Antibody Fv mutations against a DUF4333 domain

The site on this DUF4333 domain-containing protein, from an unclassified Mycolicibacterium, sets a hydrophobic patch beside loops bearing aspartate and glutamate. A binder has to cover nonpolar surface without leaving the neighbouring carboxylates buried and unpaired.

Target sequence: MAGCTVSVGGRVGAPAEIAPDVPHVPRAGLEKSIKEDLSAKAGVELKSVTCDGLLKGTVGATQRCVATGADGVSYGITVRTKSVTGTHVKFDITVDDEPIK

Starting Fv: VH: EVQLVESGGGLVQPGGSLRLSCAASGFTFEFFRMHWVRQSPGKGLEWVARINPGTGVTRYADSVKGRFTISADTSKNTAYLQMNSLRAEDTAIYYCSRDVSFIPGGNDYWGQGTLVTVSS VL: DIQMTQSPILLSASVGDRVTITCRASQDISNFLAWYQQRTNGSPRLLIYSASYLNSGVPSRFSGSRSGTDFTLTISSLQPEDEADYYCQQSYSYPYTFGAGTKVEIK

Backbone model:
């Protein structure tokens, strides 16, 4: 699974939806990191990224998100935890091959 | 600076084979979908094939299925079109182009094209 | 396959004129429509994507619109460098298909 790699700080900012001691990327931080990385790689500013929830800091854990371009076209995204070092979670982004129609 | 450079075109007999290359530079190759599009006086612009180098997913026009294979080598930032069982109607200028993953049908960069002539 | 019907085939206009080119899809394609310019001996150049969104570096005199399955490319004030062939392309379903093209000539 080749795709975009985004590193996100694993520290808990706002209260998490899961137990305090479990590493994770909060929903808002995940959405922001995906938006920034994909916008840079695409060369255009995305309108939004909306995730179904947080990303667990367990290697192989996934989360589904939707990225929407300025033109209103949306793509599904799968985010997968690649590695966890202390509270730092690194993850990969894979964009669905076809847009949401 | 984004650049796409096609090579490998030439004269070939019907039933022959040819491999086209598209050398890419100036962007993160595996992030962008790559296309082959051909142009001829009789058929105009015709989409041929697409690959997502990041996932390996390919798509083909019906006219080339089973005869052409699109591939990509991310270590070389290069897409390929292997063309087998060539026919006279495959004669065209072949362009490679890239698609941005979030912009459907938006092929924002194109190569200069490479001419393929299939003739006895 | 989705047919893309362009009109006119040939358009002759003067510098400064407003020019419109139409492309009709044989079925609904949502906004999955792009417009390309191709000058003599050149490669296609993306003008408009997603029916109405201007590609980076394309002059603002170019615009695109959609009404149902009818798509329009407009050049608000034709310039000498706009002499070219223009193509629409749908990316709604495979195979992606192009219109036959519109040649724009300067009088």

Structures and outcomes here are all computed, and none has been checked by experiment. HC and LC mark the antibody's heavy and light chains, unprefixed residues belong to the target, and numbering runs sequentially along each chain.

At the start, HC F102 rests on target L38, L46, A67, Y75 and V95. HC R33, HC R50 and HC R59 form salt bridges to the D97 and E98 pair, while the light chain covers D71 and the target's C-terminal end. Each design is built on and compared with the reference, the best design so far.

Design 1 is HC V100L+F102W, changing a valine that touches target A42 and the phenylalanine on the hydrophobic patch. Predicted change in binding: essentially none. HC L100 has no lasting contact, and HC W102 trades L46 and A67 for A42 and a backbone hydrogen bond to Y75. The gains may simply offset the losses, and the reference stays.

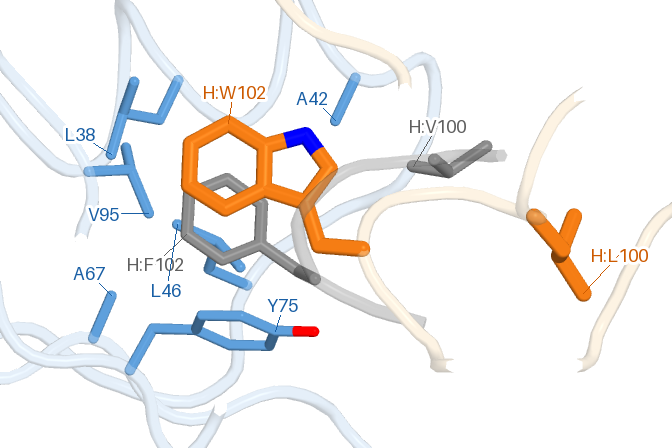
HC V100L+F102W with target L38, A42, L46, Y75 and V95, showing old side chains in gray, new in orange and target residues in blue. Throughout, dashed lines are the polar contacts of just the one model drawn; the discussion ignores those that don't recur across predictions.

Design 2 is HC T55N, where threonine only grazes target T94 and D97. In a word, the prediction is neutral. The new amide hydrogen-bonds to D97, but HC R33 loses its salt bridge there, suggesting an exchange of partners with no net benefit. The mutation is not kept.

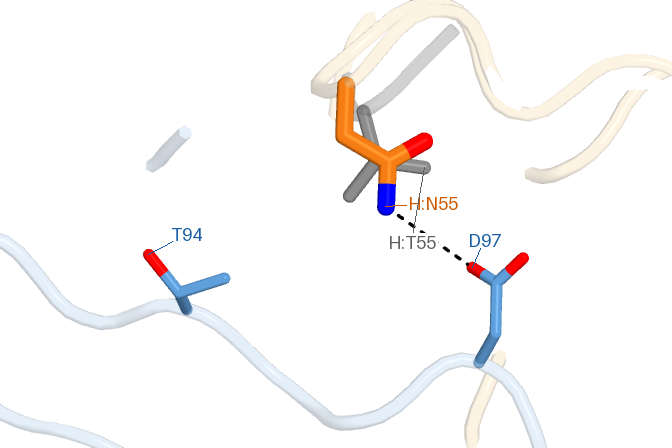
HC T55N beside target T94 and D97.

Design 3 is HC V100I+I103L+P104S, in CDR-H3, where the old residues lie against target A42, V44 and V73 respectively. This variant is predicted to bind better than the reference and replaces it. HC I100 makes no steady contact, HC L103 lies against D71, and HC S104 hydrogen-bonds to D71 through both backbone and side chain. Unlike proline, serine offers a backbone NH and a hydroxyl to a carboxylate. That may outweigh the lost HC R33 salt bridge to D97, though no mutation is tested alone.

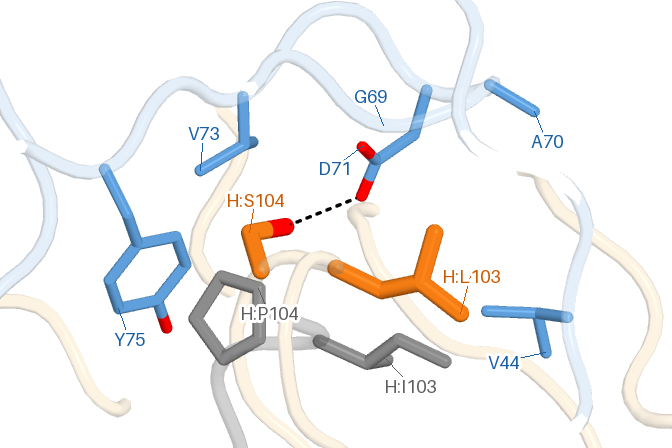
HC I103L+P104S with target V44, D71, V73 and Y75.

Design 4 is HC V57Y, at a valine resting on target D97. The modelled binding shows no real change, so the reference holds. Tyrosine meets the same aspartate. Small contacts appear elsewhere while the HC R50 salt bridge to D97 disappears, and the larger ring seems to add little.

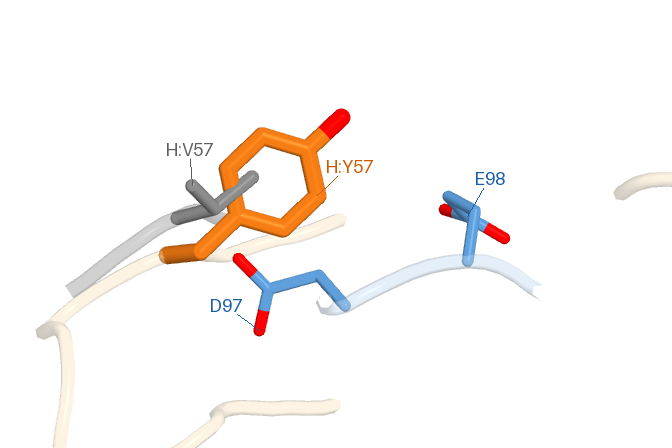
HC V57Y near target D97 and E98.

Design 5 is HC F32R, replacing a ring that contacts target A42. The computed verdict, in a word, is worse. Arginine hydrogen-bonds to the A42 backbone, but HC R50 loses E98 and HC S104 loses its backbone bond to D71. A charge at the edge of the nonpolar patch may unsettle these pairings. Phenylalanine stays.

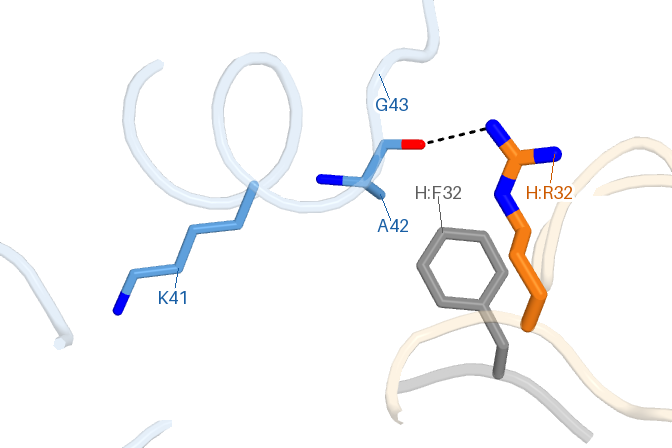
HC F32R with target K41, A42 and G43.

Design 6 is HC F31Y+R50S. The phenylalanine covers target L38, K41 and V95, and the arginine pairs with D97 and E98. Against the target, this variant is expected to perform far worse than the reference. No reliable complex emerges, so new contacts cannot be read. Removing a positive charge from the acidic loop is a plausible cause, but the added tyrosine hydroxyl cannot be excluded.

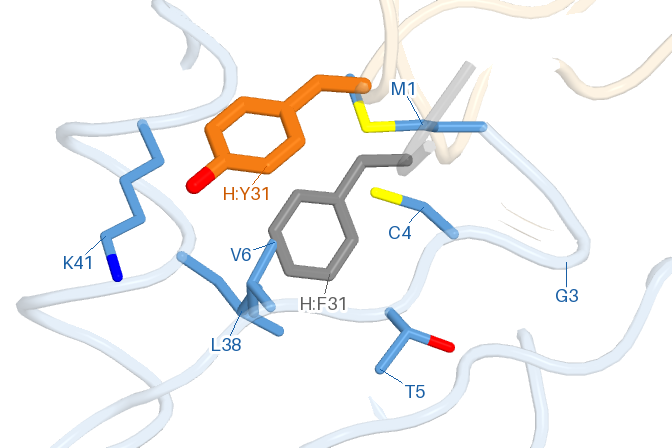
HC F31Y with target M1, L38 and K41 among the surrounding residues.

Design 7 is LC F32L+Y96F. The phenylalanine sits on target P99 and K101, and the tyrosine just brushes E98. Predicted binding decreases. LC L32 only skims V73 and P99, LC F96 has no steady partner, and HC R50 loses its E98 salt bridge. Leucine probably covers the target's tail less well than a flat ring, although the missing hydroxyl may also matter. Neither mutation is kept.

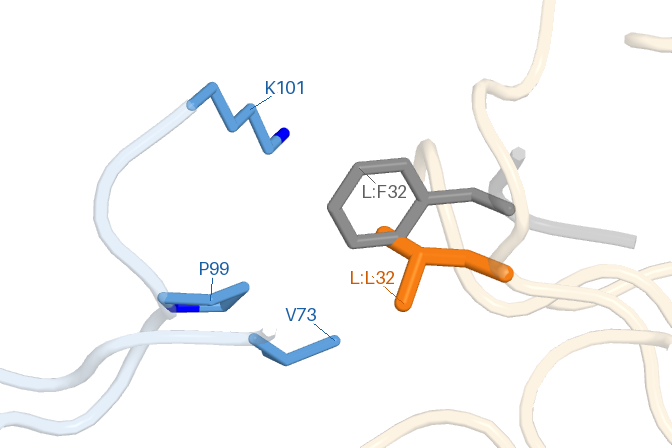
LC F32L with target V73, P99 and K101.

Design 8 is HC V57N+F102I. The valine touches target D97, and the phenylalanine spans L38, A42, L46, Y75 and V95. Neutral best describes the prediction, and the reference stays. The pose shifts, leaving HC I102 on A2 and V95 and HC N57 scarcely reaching D97. New CDR-H3 contacts with V44 and a salt bridge from HC R59 to D97 may compensate for the lost ring.

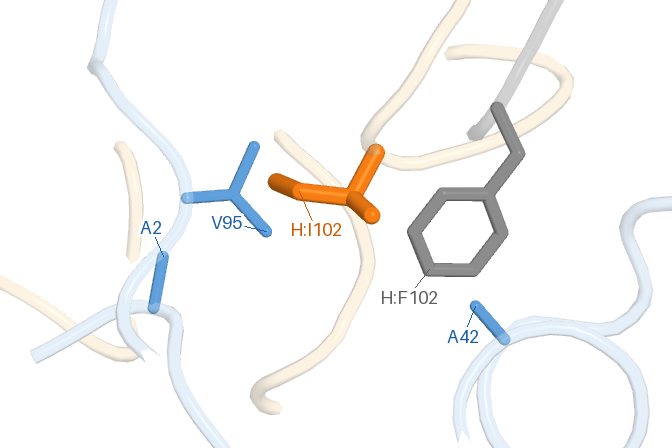
HC F102I with target A2, A42 and V95, the old binder overlaid on the new pose.

Design 9 is HC R50I+N52D+S104D. The arginine bridges to target D97 and E98, the asparagine hydrogen-bonds to D97, and the serine to D71. The variant's modelled performance falls far below the reference, and no trustworthy pose is found. Charge repulsion is a likely reason, since a cation is removed and carboxylates are placed opposite aspartates.

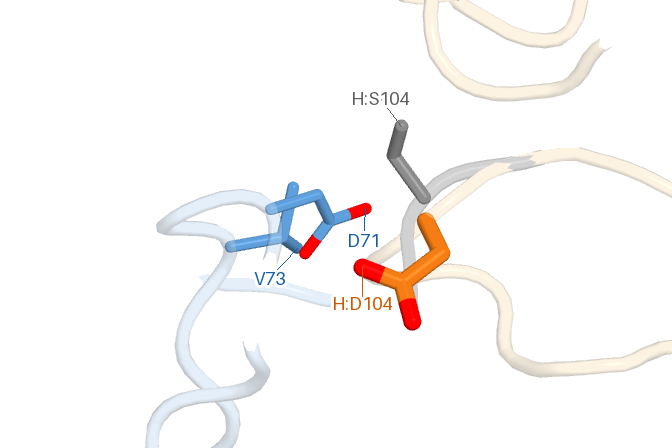
HC S104D with target D71 and V73, the variant overlaid on the earlier pose.

Design 10 is HC V57I+G105E. The valine lies on target D97, and the glycine has no stable contact. Predicted binding increases, and this becomes the reference. HC I57 keeps the D97 contact, HC E105 reaches P99, and in a shifted pose HC L103 settles onto L46 and Y75. This repacking may outweigh losses that include the HC R50 salt bridge to E98, but the two mutations cannot be separated.

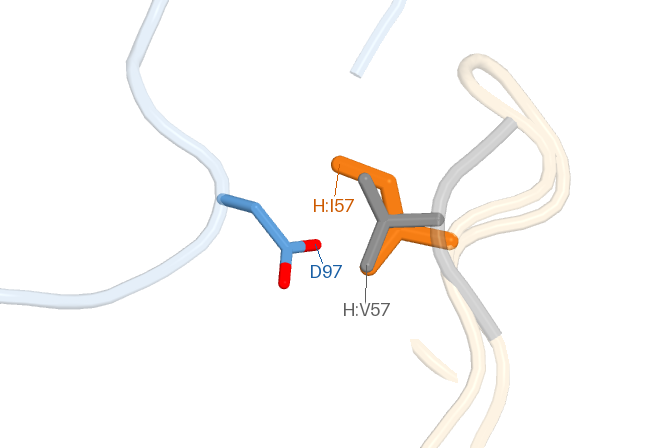
HC V57I beside target D97.

Design 11 is LC S30G, at a CDR-L1 serine with no steady hold on the target. The prediction comes down to one word: neutral. Glycine makes no contact either, which suggests that the hydroxyl matters little here. The reference keeps serine.

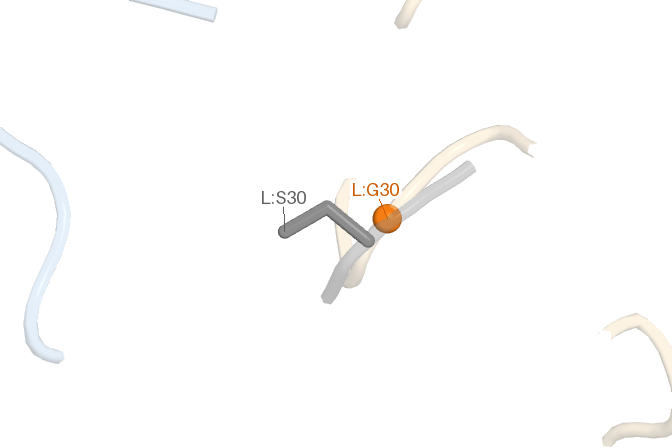
LC S30G, with no target residue near enough to draw.

Design 12 is HC P53V, at a CDR-H2 proline that also lacks a steady target contact. The variant is predicted to outperform the reference and takes its place. Valine does not engage the target itself, yet HC R50 regains E98 and LC N31 hydrogen-bonds to the D71 backbone. Removing proline may let the loop adjust, but direct contacts do not explain the gain.

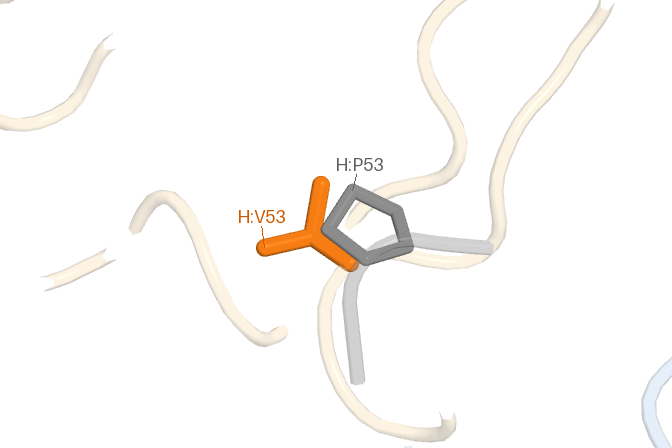
HC P53V, with no target residue within drawing range.

Design 13 is HC R33S+I57K with LC F32V. The arginine hydrogen-bonds to target Y75 and the D97 backbone, the isoleucine touches D97, and the phenylalanine covers V73, P99 and K101. Computed binding drops sharply, with no dependable pose. Serine and valine are probably too short to preserve those interactions, and the lysine's share is unknown.

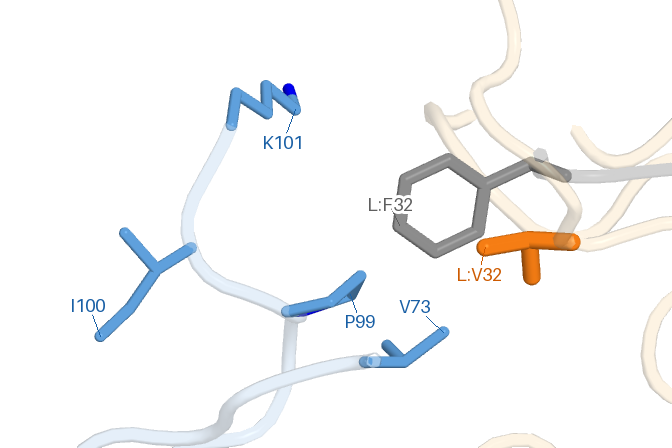
LC F32V with target V73, P99, I100 and K101.

Design 14 is HC F31N+F102V with LC Y94K. Both rings contact target M1 and K41, with HC F102 also on L38, A42 and V95, while the tyrosine hydrogen-bonds to E98. In short, the prediction is worse. HC N31 keeps M1 and bonds to the K41 backbone, but HC V102 retains only M1. LC K94 finds no lasting partner despite its complementary charge. Reduced nonpolar coverage and lost bonds to E98 could both contribute, and the reference stands.

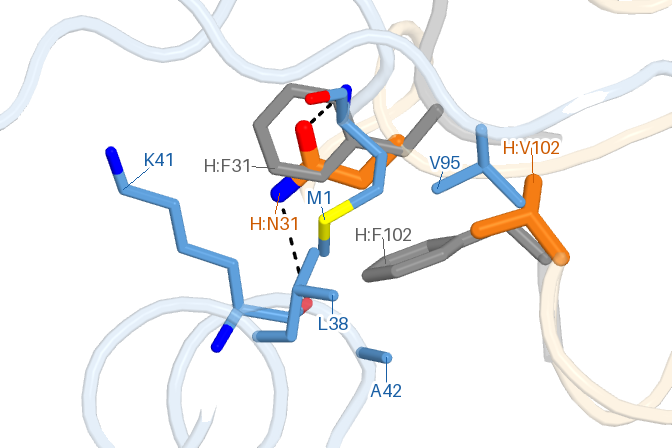
HC F31N+F102V with target M1, L38, K41, A42 and V95.

Design 15 is HC N52R with LC F32Q. The asparagine hydrogen-bonds to target D97, and the ring lies across V73, P99 and K101. This variant is predicted to fare far worse than the reference. HC R52 gains a salt bridge to D97 and bonds to the D96 and D97 backbone, but HC R50 loses E98 and LC Q32 hardly reaches P99. The missing ring, crowding among arginines, or both may outweigh the new bonds.

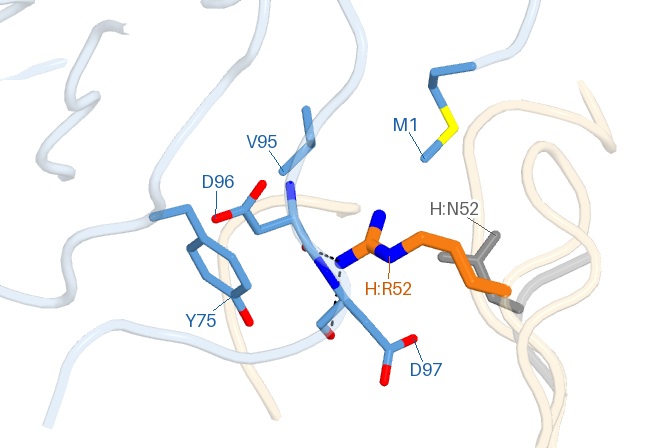
HC N52R with target M1, Y75, V95, D96 and D97.

Design 16 is HC R50L+N52F+F102V. The arginine pairs with target D97 and E98, the asparagine bonds to D97, and the phenylalanine sits on the hydrophobic patch. Expected change in binding: a large decrease. The complex cannot be placed reliably. Nonpolar side chains probably leave the carboxylates unsatisfied, while valine offers the patch less surface.

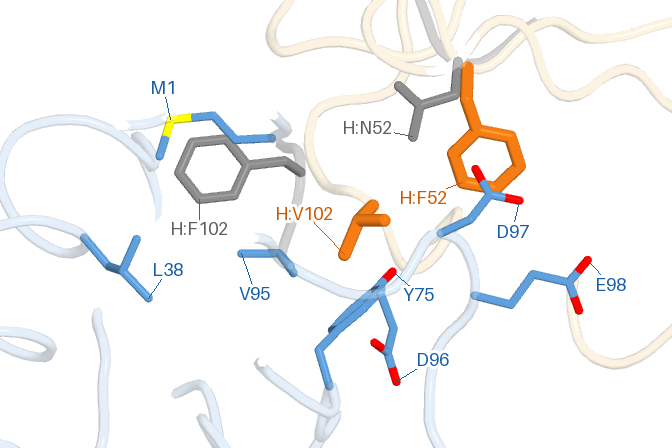
HC N52F+F102V with target L38, Y75, V95, D97 and E98, the variant overlaid on the earlier pose.

Design 17 is LC Y92L, where tyrosine lies against target K101 and hydrogen-bonds to it through the backbone. Worse is the word for this prediction. Leucine preserves both interactions, but HC S101 loses A42 and V44, and HC L103 loses L38. The local contacts do not explain the decline, though the ring may help set the Fv's orientation.

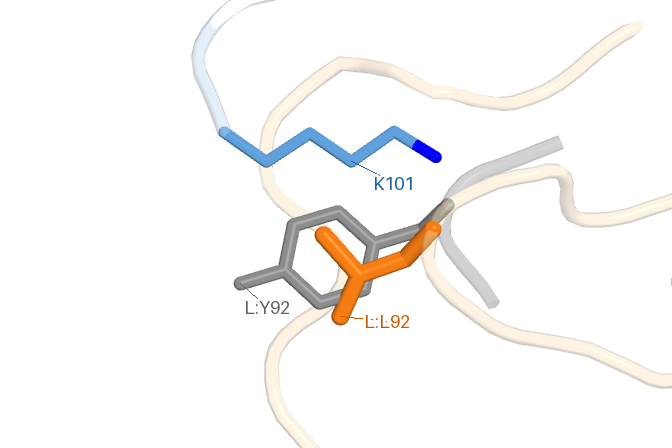
LC Y92L beside target K101.

The best overall is design 12, which carries HC P53V+V57I+V100I+I103L+P104S+G105E and an unchanged light chain. It is predicted to bind far better than the start, with a confidently modelled interface.

Final Fv: VH: EVQLVESGGGLVQPGGSLRLSCAASGFTFEFFRMHWVRQSPGKGLEWVARINVGTGITRYADSVKGRFTISADTSKNTAYLQMNSLRAEDTAIYYCSRDISFLSEGNDYWGQGTLVTVSS VL: DIQMTQSPILLSASVGDRVTITCRASQDISNFLAWYQQRTNGSPRLLIYSASYLNSGVPSRFSGSRSGTDFTLTISSLQPEDEADYYCQQSYSYPYTFGAGTKVEIK

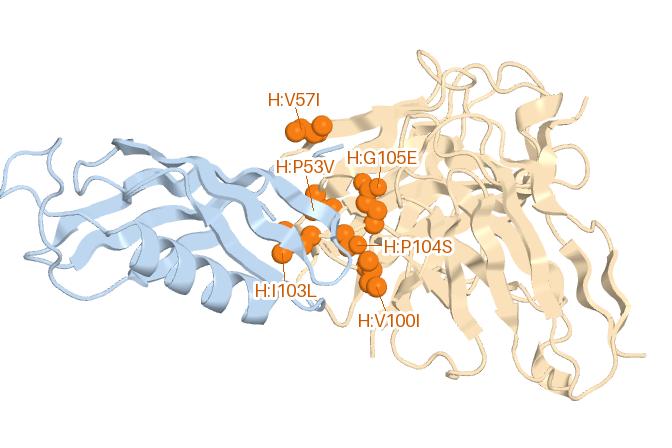
The final complex, with the target in pale blue, the binder in pale orange and side chains that differ from the start as orange spheres.

At target D97 and E98, the predictions favor positive charge and hydrogen-bond donors, supplied by HC R33, HC R50, HC N52, HC R59 and LC Y94. Every design that replaces HC R33, HC R50 or HC N52 is predicted to be far worse, although each carries other mutations too. Target D71 likewise suits small donors, here HC S104 and LC S50, flanked by LC Y49 and LC Y53.

On the patch around target L38, A42, L46, Y75 and V95, they favor substantial nonpolar side chains, with HC F102 and HC L103 sharing the surface. Designs with tryptophan or isoleucine at HC 102 hold level, whereas those containing valine fall behind. The target's tail appears to prefer aromatic rings at LC 32 and LC 92. HC 57 tolerates varied side chains, and valine is favored over proline at HC 53.

The predictions argue against acidic or nonpolar replacements for the carboxylates' polar partners, arginine at HC 32, and removal of the light-chain rings over P99 and K101. They also favor keeping existing pairings intact over adding a hydrogen bond or salt bridge that displaces them.